The target is a TrmH-family RNA methyltransferase from Bacteroidota. The site consists of a largely hydrophobic β-strand and the helical and loop surface beside it.

Target sequence: MEKISTLQAPQGILALVNIPETTTIDRTVLRNNFSLVLDGIQDPGNLGTIIRTADWFGFKHVICSSNTVEVYNPKTVQATMGSLCRVNVSYQDLAGLLTDISMPVFGAMLNGSSLYETQWGTEGLVILGNEGQGVSPEIVNLIDRPVTIPRVGQAESLNVAVSAAIFCADISRNLNK

Starting minibinder, 70 residues: SRRFLLMRADTGMIAGVVTMKDGKASVTLVESVKVTPDFIRKTKAALIALGLIDPDWTVVVDGQHLEFRR

Folding the sequences together gives this model.
């Protein structure tokens, strides 16, 4: 497995960085960390923003379902603002990943426990779902801890990248206690 | 095919994606990049420096897409 790791600094200000082949993530790198798991994210802008948010909060891994939009799409790449070189983005079957995972599986759900009362611990996977459909039914059954961002107003939904940022911020606040 | 990120070395911002396929180097630039003759020359220089193309290759420019070929 090769990471995005090579930076060539040729004449001038432009450089080329290798894009390694996508492979199944080694689960051991997930231990003692929080990682984002994206189930069916379709909008390149949302994906790029989520990757930038992960970079901002120091979350090293973003794991995507196979039907999530391609991360090397130029619109996604632009939205990451360079963070794609620092965040490991991988694609795999989420049901396969989650079935035997030995870490807490949190999911962003409308009918979960309040985010404000969530006990994050020191590691976990945080699942965020499709912009329109939410987390797919097969993945819902694999969530240990459904978590809800409480709504006070009348909006029917929250943008998934905004939701990701709120989760990352709360997890980060918890880790700094 | 082989793919690369084209980056600004001074800022770390990603300018586009390079694909090496079928004896050509295709560059798809993000919308925020201004495609100027100077930028094209620097992109060509970067590709030459890494041995991906040769100096006598030509470029076809179509909006945010550059195609280098012999």
């Amino acid at each position: 497995m090769e990471k995005i790791s090579t930076l060539q600094a040729p004449q001038g200000i432009l450089a080329l960085v290798n894009i390694p082949e996508t492979t199944t993530i080694d689960r051991t790198v997930l231990r003692n960390n929080f990682s984002l798991v994206l189930d069916g994210i379709q909008d390149p802008g949302n994906l790029g923003t989520i990757i930038r948010t992960a970079d901002w909060f120091g979350f090293k891994h973003v794991i995507c379902s196979s039907n999530t939009v391609e991360v090397y799409n130029p619109k996604t790449v632009q939205a990451t603002m360079g963070s794609l070189c620092r965040v490991n983005v991988s694609y795999q079957d989420l049901a396969g990943l989650l079935t035997d995972i030995s870490m807490p599986v949190f999911g962003a759900m409308l009918n979960g426990s309040s985010l404000y009362e969530t006990q994050w611990g020191t590691e976990g996977l945080v699942i965020l779902g499709n912009e329109g459909q939410g987390v797919s039914p097969e993945i819902v059954n694999l969530i240990d801890r459904p978590v809800t961002i409480p709504r006070v107003g009348q909006a029917e939904s929250l943008n998934v990248a905004v939701s990701a940022a709120i989760f990352c911020a709360d997890i980060s606040r918890n880790l700094n206690k | 095919s082989r793919r690369f990120l084209l980056m600004r070395a001074d800022t770390g911002m990603i300018a586009g994606v390079v694909t090496m396929k079928d004896g050509k180097a295709s560059v798809t630039l993000v919308e925020s990049v201004k495609v100027t003759p100077d930028f094209i020359r620097k992109t060509k220089a970067a590709l030459i420096a890494l041995g991906l193309i040769d100096p006598d290759w030509t470029v076809v420019v179509d909006g945010q897409h550059l195609e280098f070929r012999r």

All structures and binding outcomes here are computed, not measured. Each variant makes substitutions in the binder and is compared with the template, the best design up to that point.

The first variant combines Leu5→Pro and Leu47→Lys. Leu5, in the binder's first strand, pairs its backbone with target Val17 and rests on target Ile19 and Tyr72; Leu47, in the helix, grazes target Leu16. Binding is predicted to weaken greatly, and no reliable complex emerges. Proline lacks an amide hydrogen and may disrupt the strand pairing, though the lysine could contribute.

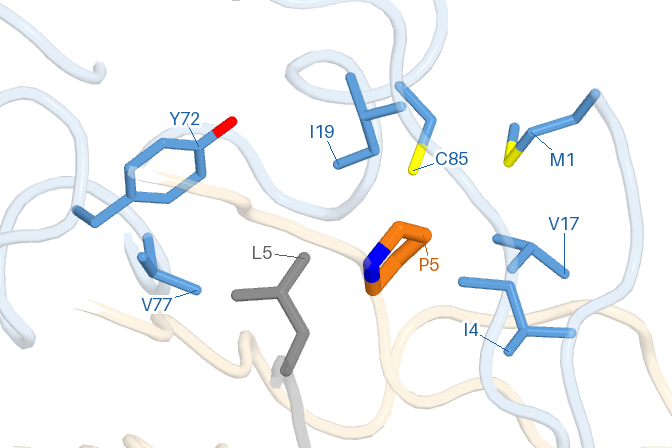
Leu5→Pro near target Val17, Ile19 and Tyr72, with the old side chain gray, the new one orange and target residues blue. Only one of the repeated predictions is pictured each time, with dashes for its possible hydrogen bonds; the discussion ignores those that don't recur across predictions.

Leu5→Ala comes with Met7→Glu, replacing a strand residue that pairs with target Ala15 and contacts target Val17 and Cys85. By the model, this variant is less likely to bind, and its placement is uncertain. It probably loses hydrophobic packing while pressing a charge against nonpolar surface.

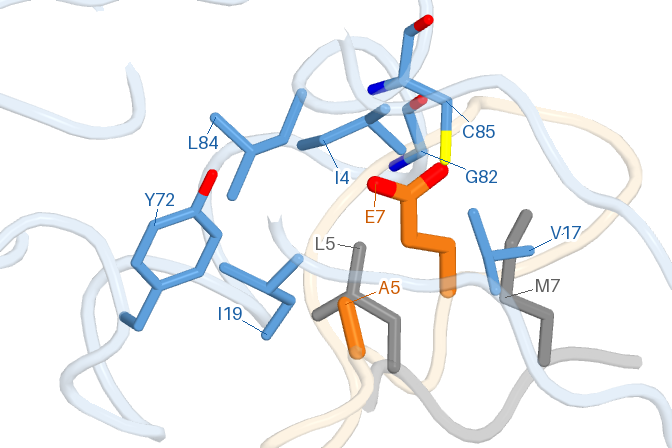
Met7→Glu and Leu5→Ala, overlaid on the template's pose, near target Val17, Tyr72 and Cys85.

Leu5→Trp is joined by two loop substitutions, Ala9→Val and Val30→Thr. Ala9 pairs its backbone with target Ile13, and Val30 leans on target Gln78. Predicted binding is essentially unchanged, so the template stays. In a shifted pose, Trp5 keeps leucine's contacts and reaches target Leu84 and Cys85, Val9 adds target Ala15, and Thr30 only brushes target Gln78. Gains and losses may cancel.

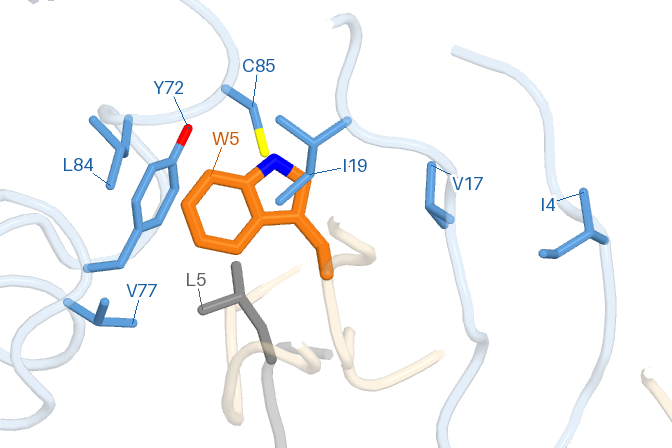
Leu5→Trp among target Ile19, Tyr72, Leu84 and Cys85.

Leu5→Gly is paired with Leu50→Phe, at a helix position touching target Gln8 and Leu16. The pair is predicted to weaken binding and yields no dependable pose. Glycine removes the side chain and favors strands poorly, either of which could matter.

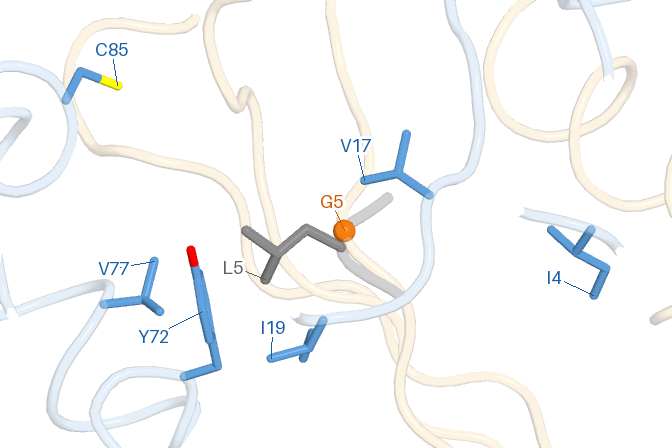
Leu5→Gly beside target Val17, Ile19 and Tyr72.

Another variant carries Phe4→Gly, Leu5→Met and Met13→Leu. Phe4 lies across target Leu16, Val17 and Asn18, while Met13, in the second strand, meets target Met81. The model finds binding less likely and cannot place the binder with confidence. Losing the aromatic cover over the target strand is a plausible cause.

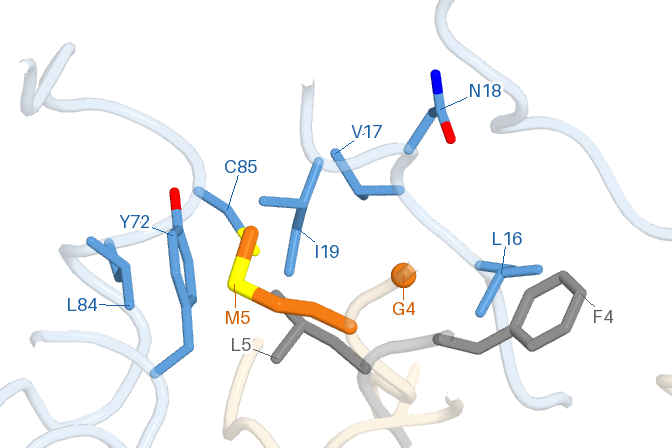
Leu5→Met and Phe4→Gly along target Leu16 to Ile19.

Gly12→Ala, Val30→Lys and Glu31→His alter the side facing the target's helical patch. Binder Gly12 skims target Gly82, while Val30's side chain and Glu31's backbone engage target Gln78. Weaker binding is predicted, without a settled pose. Lysine may be a poor replacement for valine's compact nonpolar contact.

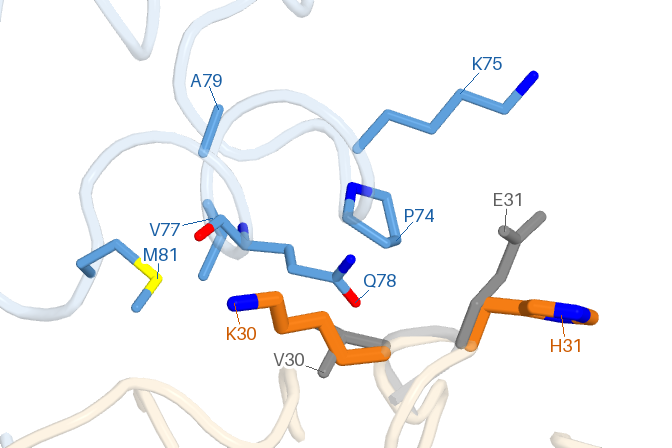
Val30→Lys and Glu31→His, overlaid on the template's pose, near target Pro74, Val77 and Gln78.

Phe4→Ile replaces the ring lying over the target strand, and Ala49→Gln changes a helix residue with no consistent target contact. This variant is modelled as less likely to bind, with its position unresolved. Branched isoleucine perhaps cannot reproduce the ring's broad, flat packing.

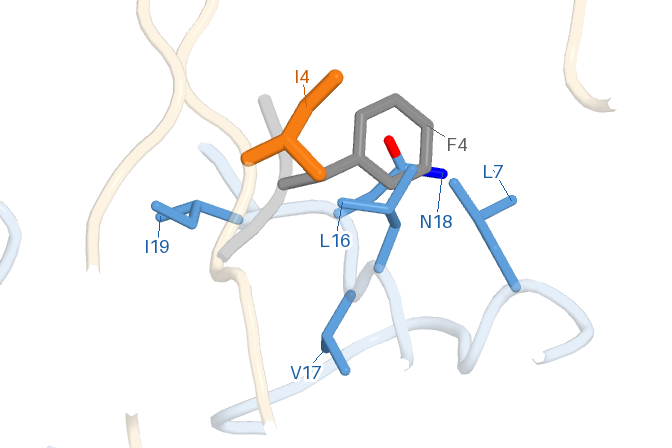
Phe4→Ile beside target Leu16, Val17 and Asn18.

Ala9→Met enlarges the residue against target Ile13, while Val18→Lys changes a second-strand contact with target Leu16. Predicted binding falls sharply, leaving no trustworthy complex. Crowding at the end of the first strand, a charge beside leucine, or both could be responsible.

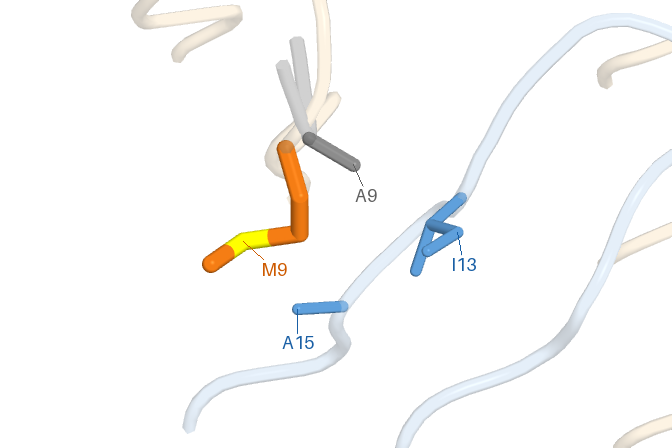
Ala9→Met next to target Ile13 and Ala15.

Leu5→Tyr, Leu6→Phe and Ala9→Leu add bulk along the pairing segment, where Leu6 sits against target Leu14 and Leu16. Together they are predicted to weaken binding, and the model settles on no clear arrangement. Since position 5 accommodates tryptophan in an earlier variant, size there alone is an unlikely explanation.

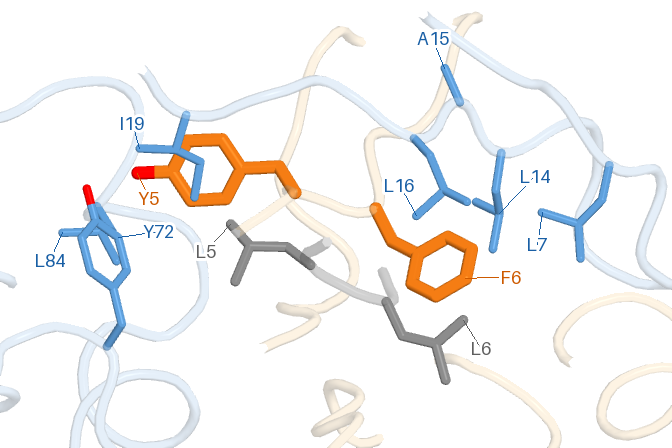
Leu5→Tyr and Leu6→Phe near target Leu14, Leu16, Ile19 and Tyr72.

Arg3→Lys and Ser32→Gly change polar contacts. Arg3 pairs with target Ile19 and forms a salt bridge with target Glu70; Ser32, in a loop, hydrogen-bonds to target Gln78. Binding becomes less likely by the model, and the pose is doubtful. Lysine keeps the charge but has less reach, and glycine may loosen the loop.

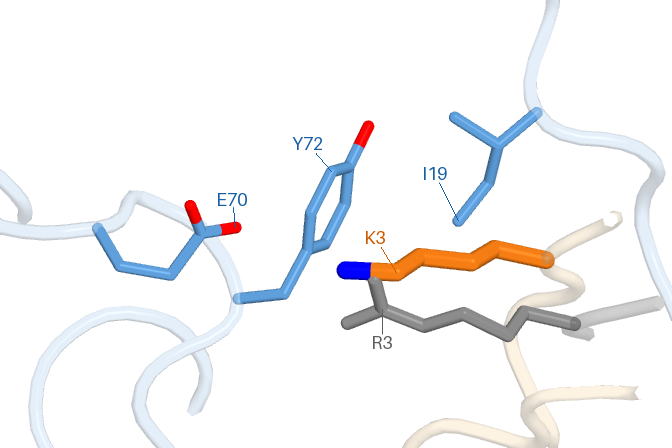
Arg3→Lys near target Ile19, Glu70 and Tyr72.

Ile14→Pro accompanies Leu50→Asp. Ile14, in the second strand, contacts target Val77 and Gly82, and Leu50 contacts target Gln8 and Leu16. The pair is predicted to strengthen binding and enters the template. Pro14 nestles against target Val77 and Met81, Asp50 stays on target Leu16, and binder Ala46 gains target Leu14, although binder Asp10 and Val18 lose packing. The binder may seat better, but neither substitution is tested alone.

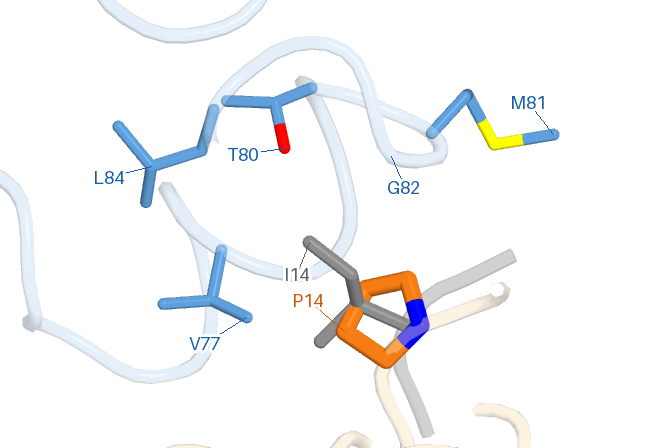
Ile14→Pro beside target Val77, Met81 and Gly82.

Arg3→Leu and Arg8→Val remove charges from the first strand. Arg3 here touches target Tyr72 as well as Ile19 and Glu70, whereas Arg8 only grazes target Ile13 and Leu14. The model predicts weaker binding. Leu3 retains its hold on target Ile19 but loses the other contacts, and Val8 remains peripheral, suggesting that the salt bridge matters.

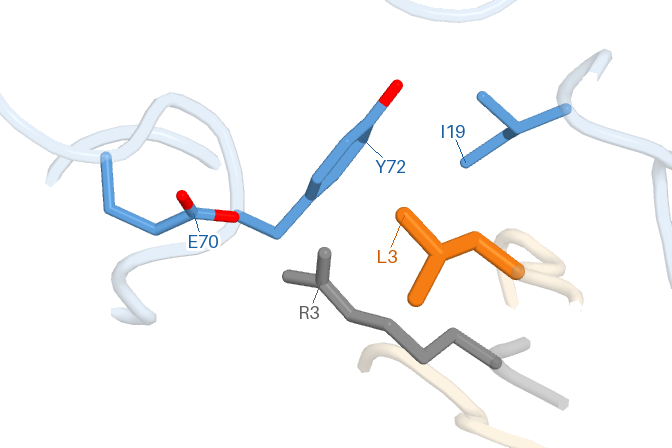
Arg3→Leu near target Ile19, Glu70 and Tyr72.

Val18→Ser, Thr28→Asp and Val30→Leu come together. Val18 now scarcely reaches target Leu16, Thr28 in the third strand meets target Pro74, and Val30 meets target Gln78. This variant is more likely to bind, by the model, and becomes the template. Leu30 spans target Pro74, Val77 and Gln78, while Ser18 and Asp28 make only glancing contact. The wider packing may help, though its share is not isolated.

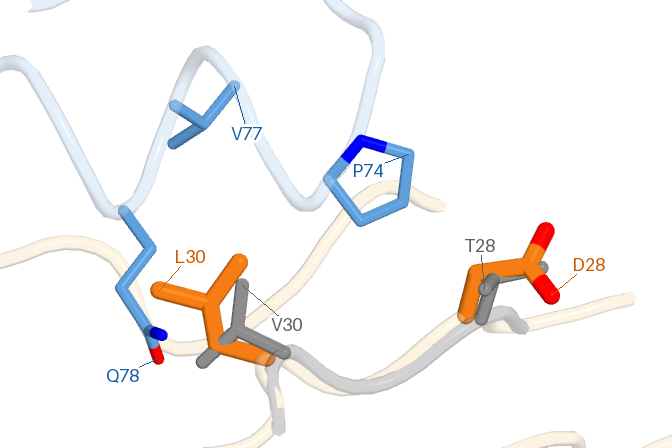
Val30→Leu and Thr28→Asp beside target Pro74, Val77 and Gln78.

Phe4→Ser, Leu5→Phe and Leu6→Tyr rewrite the middle of the first strand, which covers the target strand and reaches target Tyr72 and Val77. A large loss of binding is predicted, with no credible pose. Serine likely gives up the ring's packing, and the new aromatics may fit poorly.

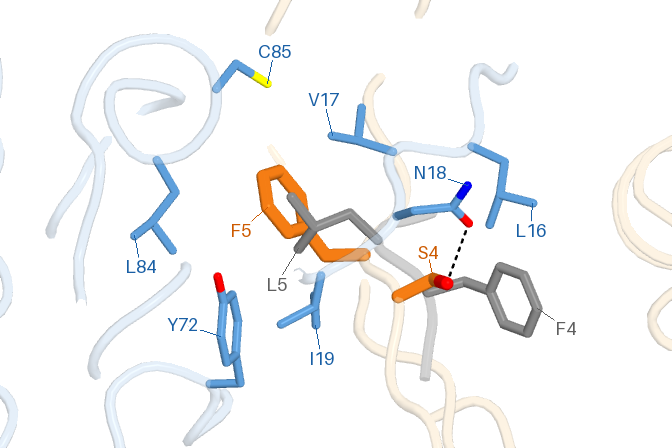
Leu5→Phe and Phe4→Ser near target Leu16 to Ile19 and Tyr72.

Arg3→Gln, Phe4→Leu and Asp28→Glu replace the salt-bridging arginine, the ring over the target strand and a light contact with target Pro74. The model makes binding far less likely. Leu4 keeps phenylalanine's partners, Glu28 rests on target Pro74, and Gln3 engages target Tyr72. The lost links to target Glu70 and the Ile19 backbone probably outweigh these contacts.

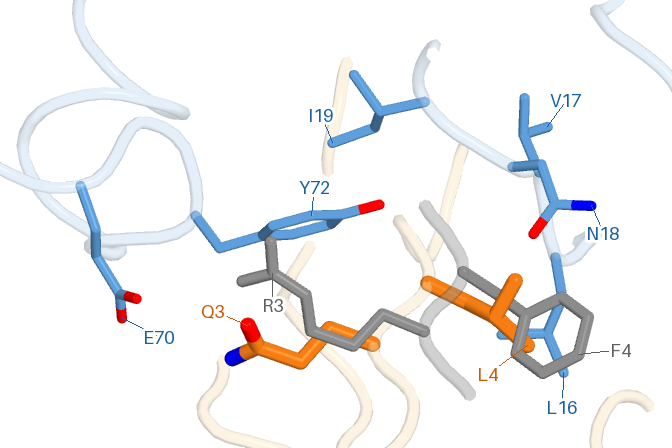
Phe4→Leu and Arg3→Gln near target Leu16, Ile19, Glu70 and Tyr72.

Arg3→Val changes the same arginine, alongside Asp28→Thr near target Pro74 and Ala46→Ile, where the helix meets target Leu14. These are predicted to weaken binding greatly, and the binder has no reliable placement. Valine cannot form the salt bridge, and isoleucine may crowd the helix contact.

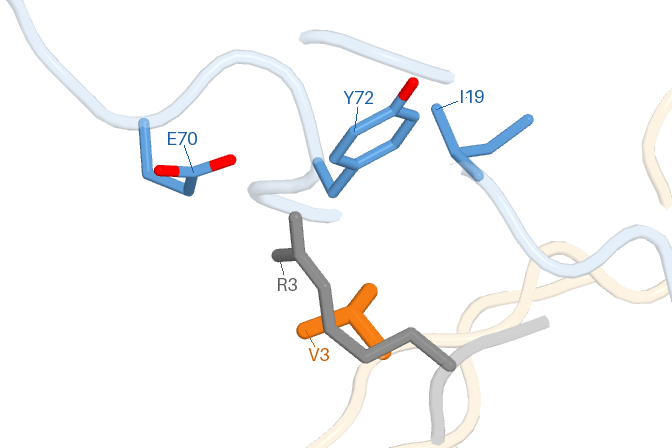
Arg3→Val near target Ile19, Glu70 and Tyr72.

Met13→Gln is combined with Leu30→Val. Met13 touches target Met81 and Gly82, and Leu30 covers target Pro74, Val77 and Gln78. Predicted binding weakens. Gln13 keeps only target Met81 and Val30 only target Gln78, so reduced nonpolar packing here may be the cost, despite contacts gained elsewhere.

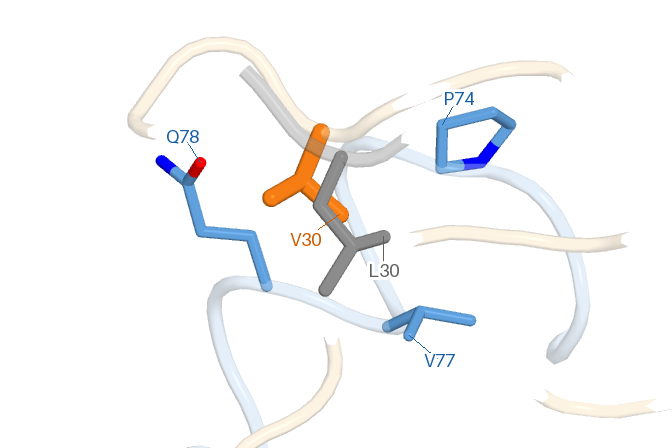
Leu30→Val beside target Pro74, Val77 and Gln78.

Ala15→Ile, at a second-strand position without a steady target contact, is paired with the same Leu30→Val on the helical patch. This combination is predicted to strengthen binding and becomes the template. Ile15 just brushes target Leu14, and Val30 contacts target Val77 and Gln78. Binder Pro14 gains target Cys85, and binder Val17 gains target Tyr72. Isoleucine's own contact explains little; it may act indirectly through the packing of the binder's sheet.

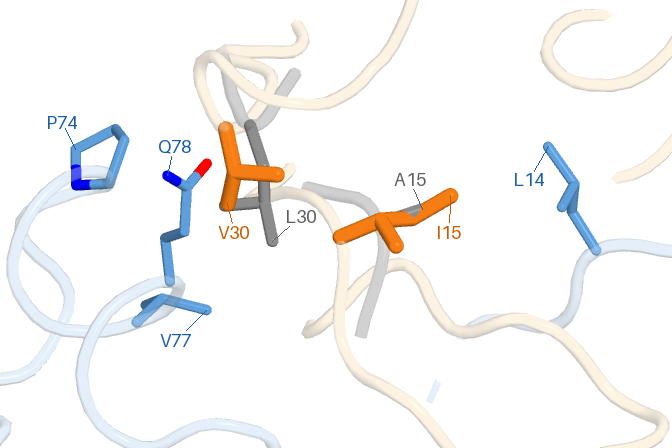
Leu30→Val and Ala15→Ile with target Leu14, Pro74, Val77 and Gln78.

This last variant is the best overall and is, by the model, far more likely to bind than the start. It carries Ile14→Pro, Ala15→Ile, Val18→Ser, Thr28→Asp and Leu50→Asp, with position 30 back at valine.

Final sequence: SRRFLLMRADTGMPIGVSTMKDGKASVDLVESVKVTPDFIRKTKAALIADGLIDPDWTVVVDGQHLEFRR

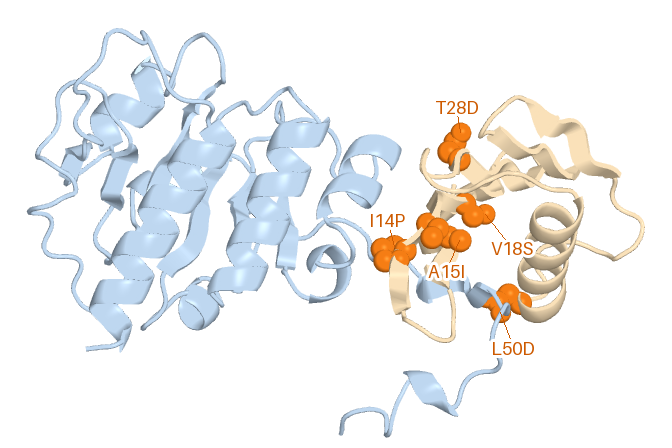
The final complex, with the target pale blue, the binder pale orange and side chains that differ from the start as orange spheres.

The predictions favor a binder that extends the target's sheet, with the backbones of binder positions 3, 5, 7 and 9 pairing with target Ile19, Val17, Ala15 and Ile13. Along that segment they favor arginine at 3 for target Glu70, phenylalanine at 4, leucine or methionine side chains as in Leu5, Leu6 and Met7, and a small residue at 9. On the helical patch they favor nonpolar packing from binder Met13, Pro14 and valine or leucine at 30, with binder Glu31 and Ser32 hydrogen-bonding to target Gln78. The binder's helix covers target Leu14 and Leu16.

Because the substitutions come in groups, the cautions are inferences. The predictions disfavor replacing Arg3, putting proline or glycine in the pairing strand, enlarging several residues along it without regard to fit, and introducing charge at binder positions 7, 18, 30 or 47. These cautions are specific to position, since the best design has proline at 14 and aspartate at 28 and 50.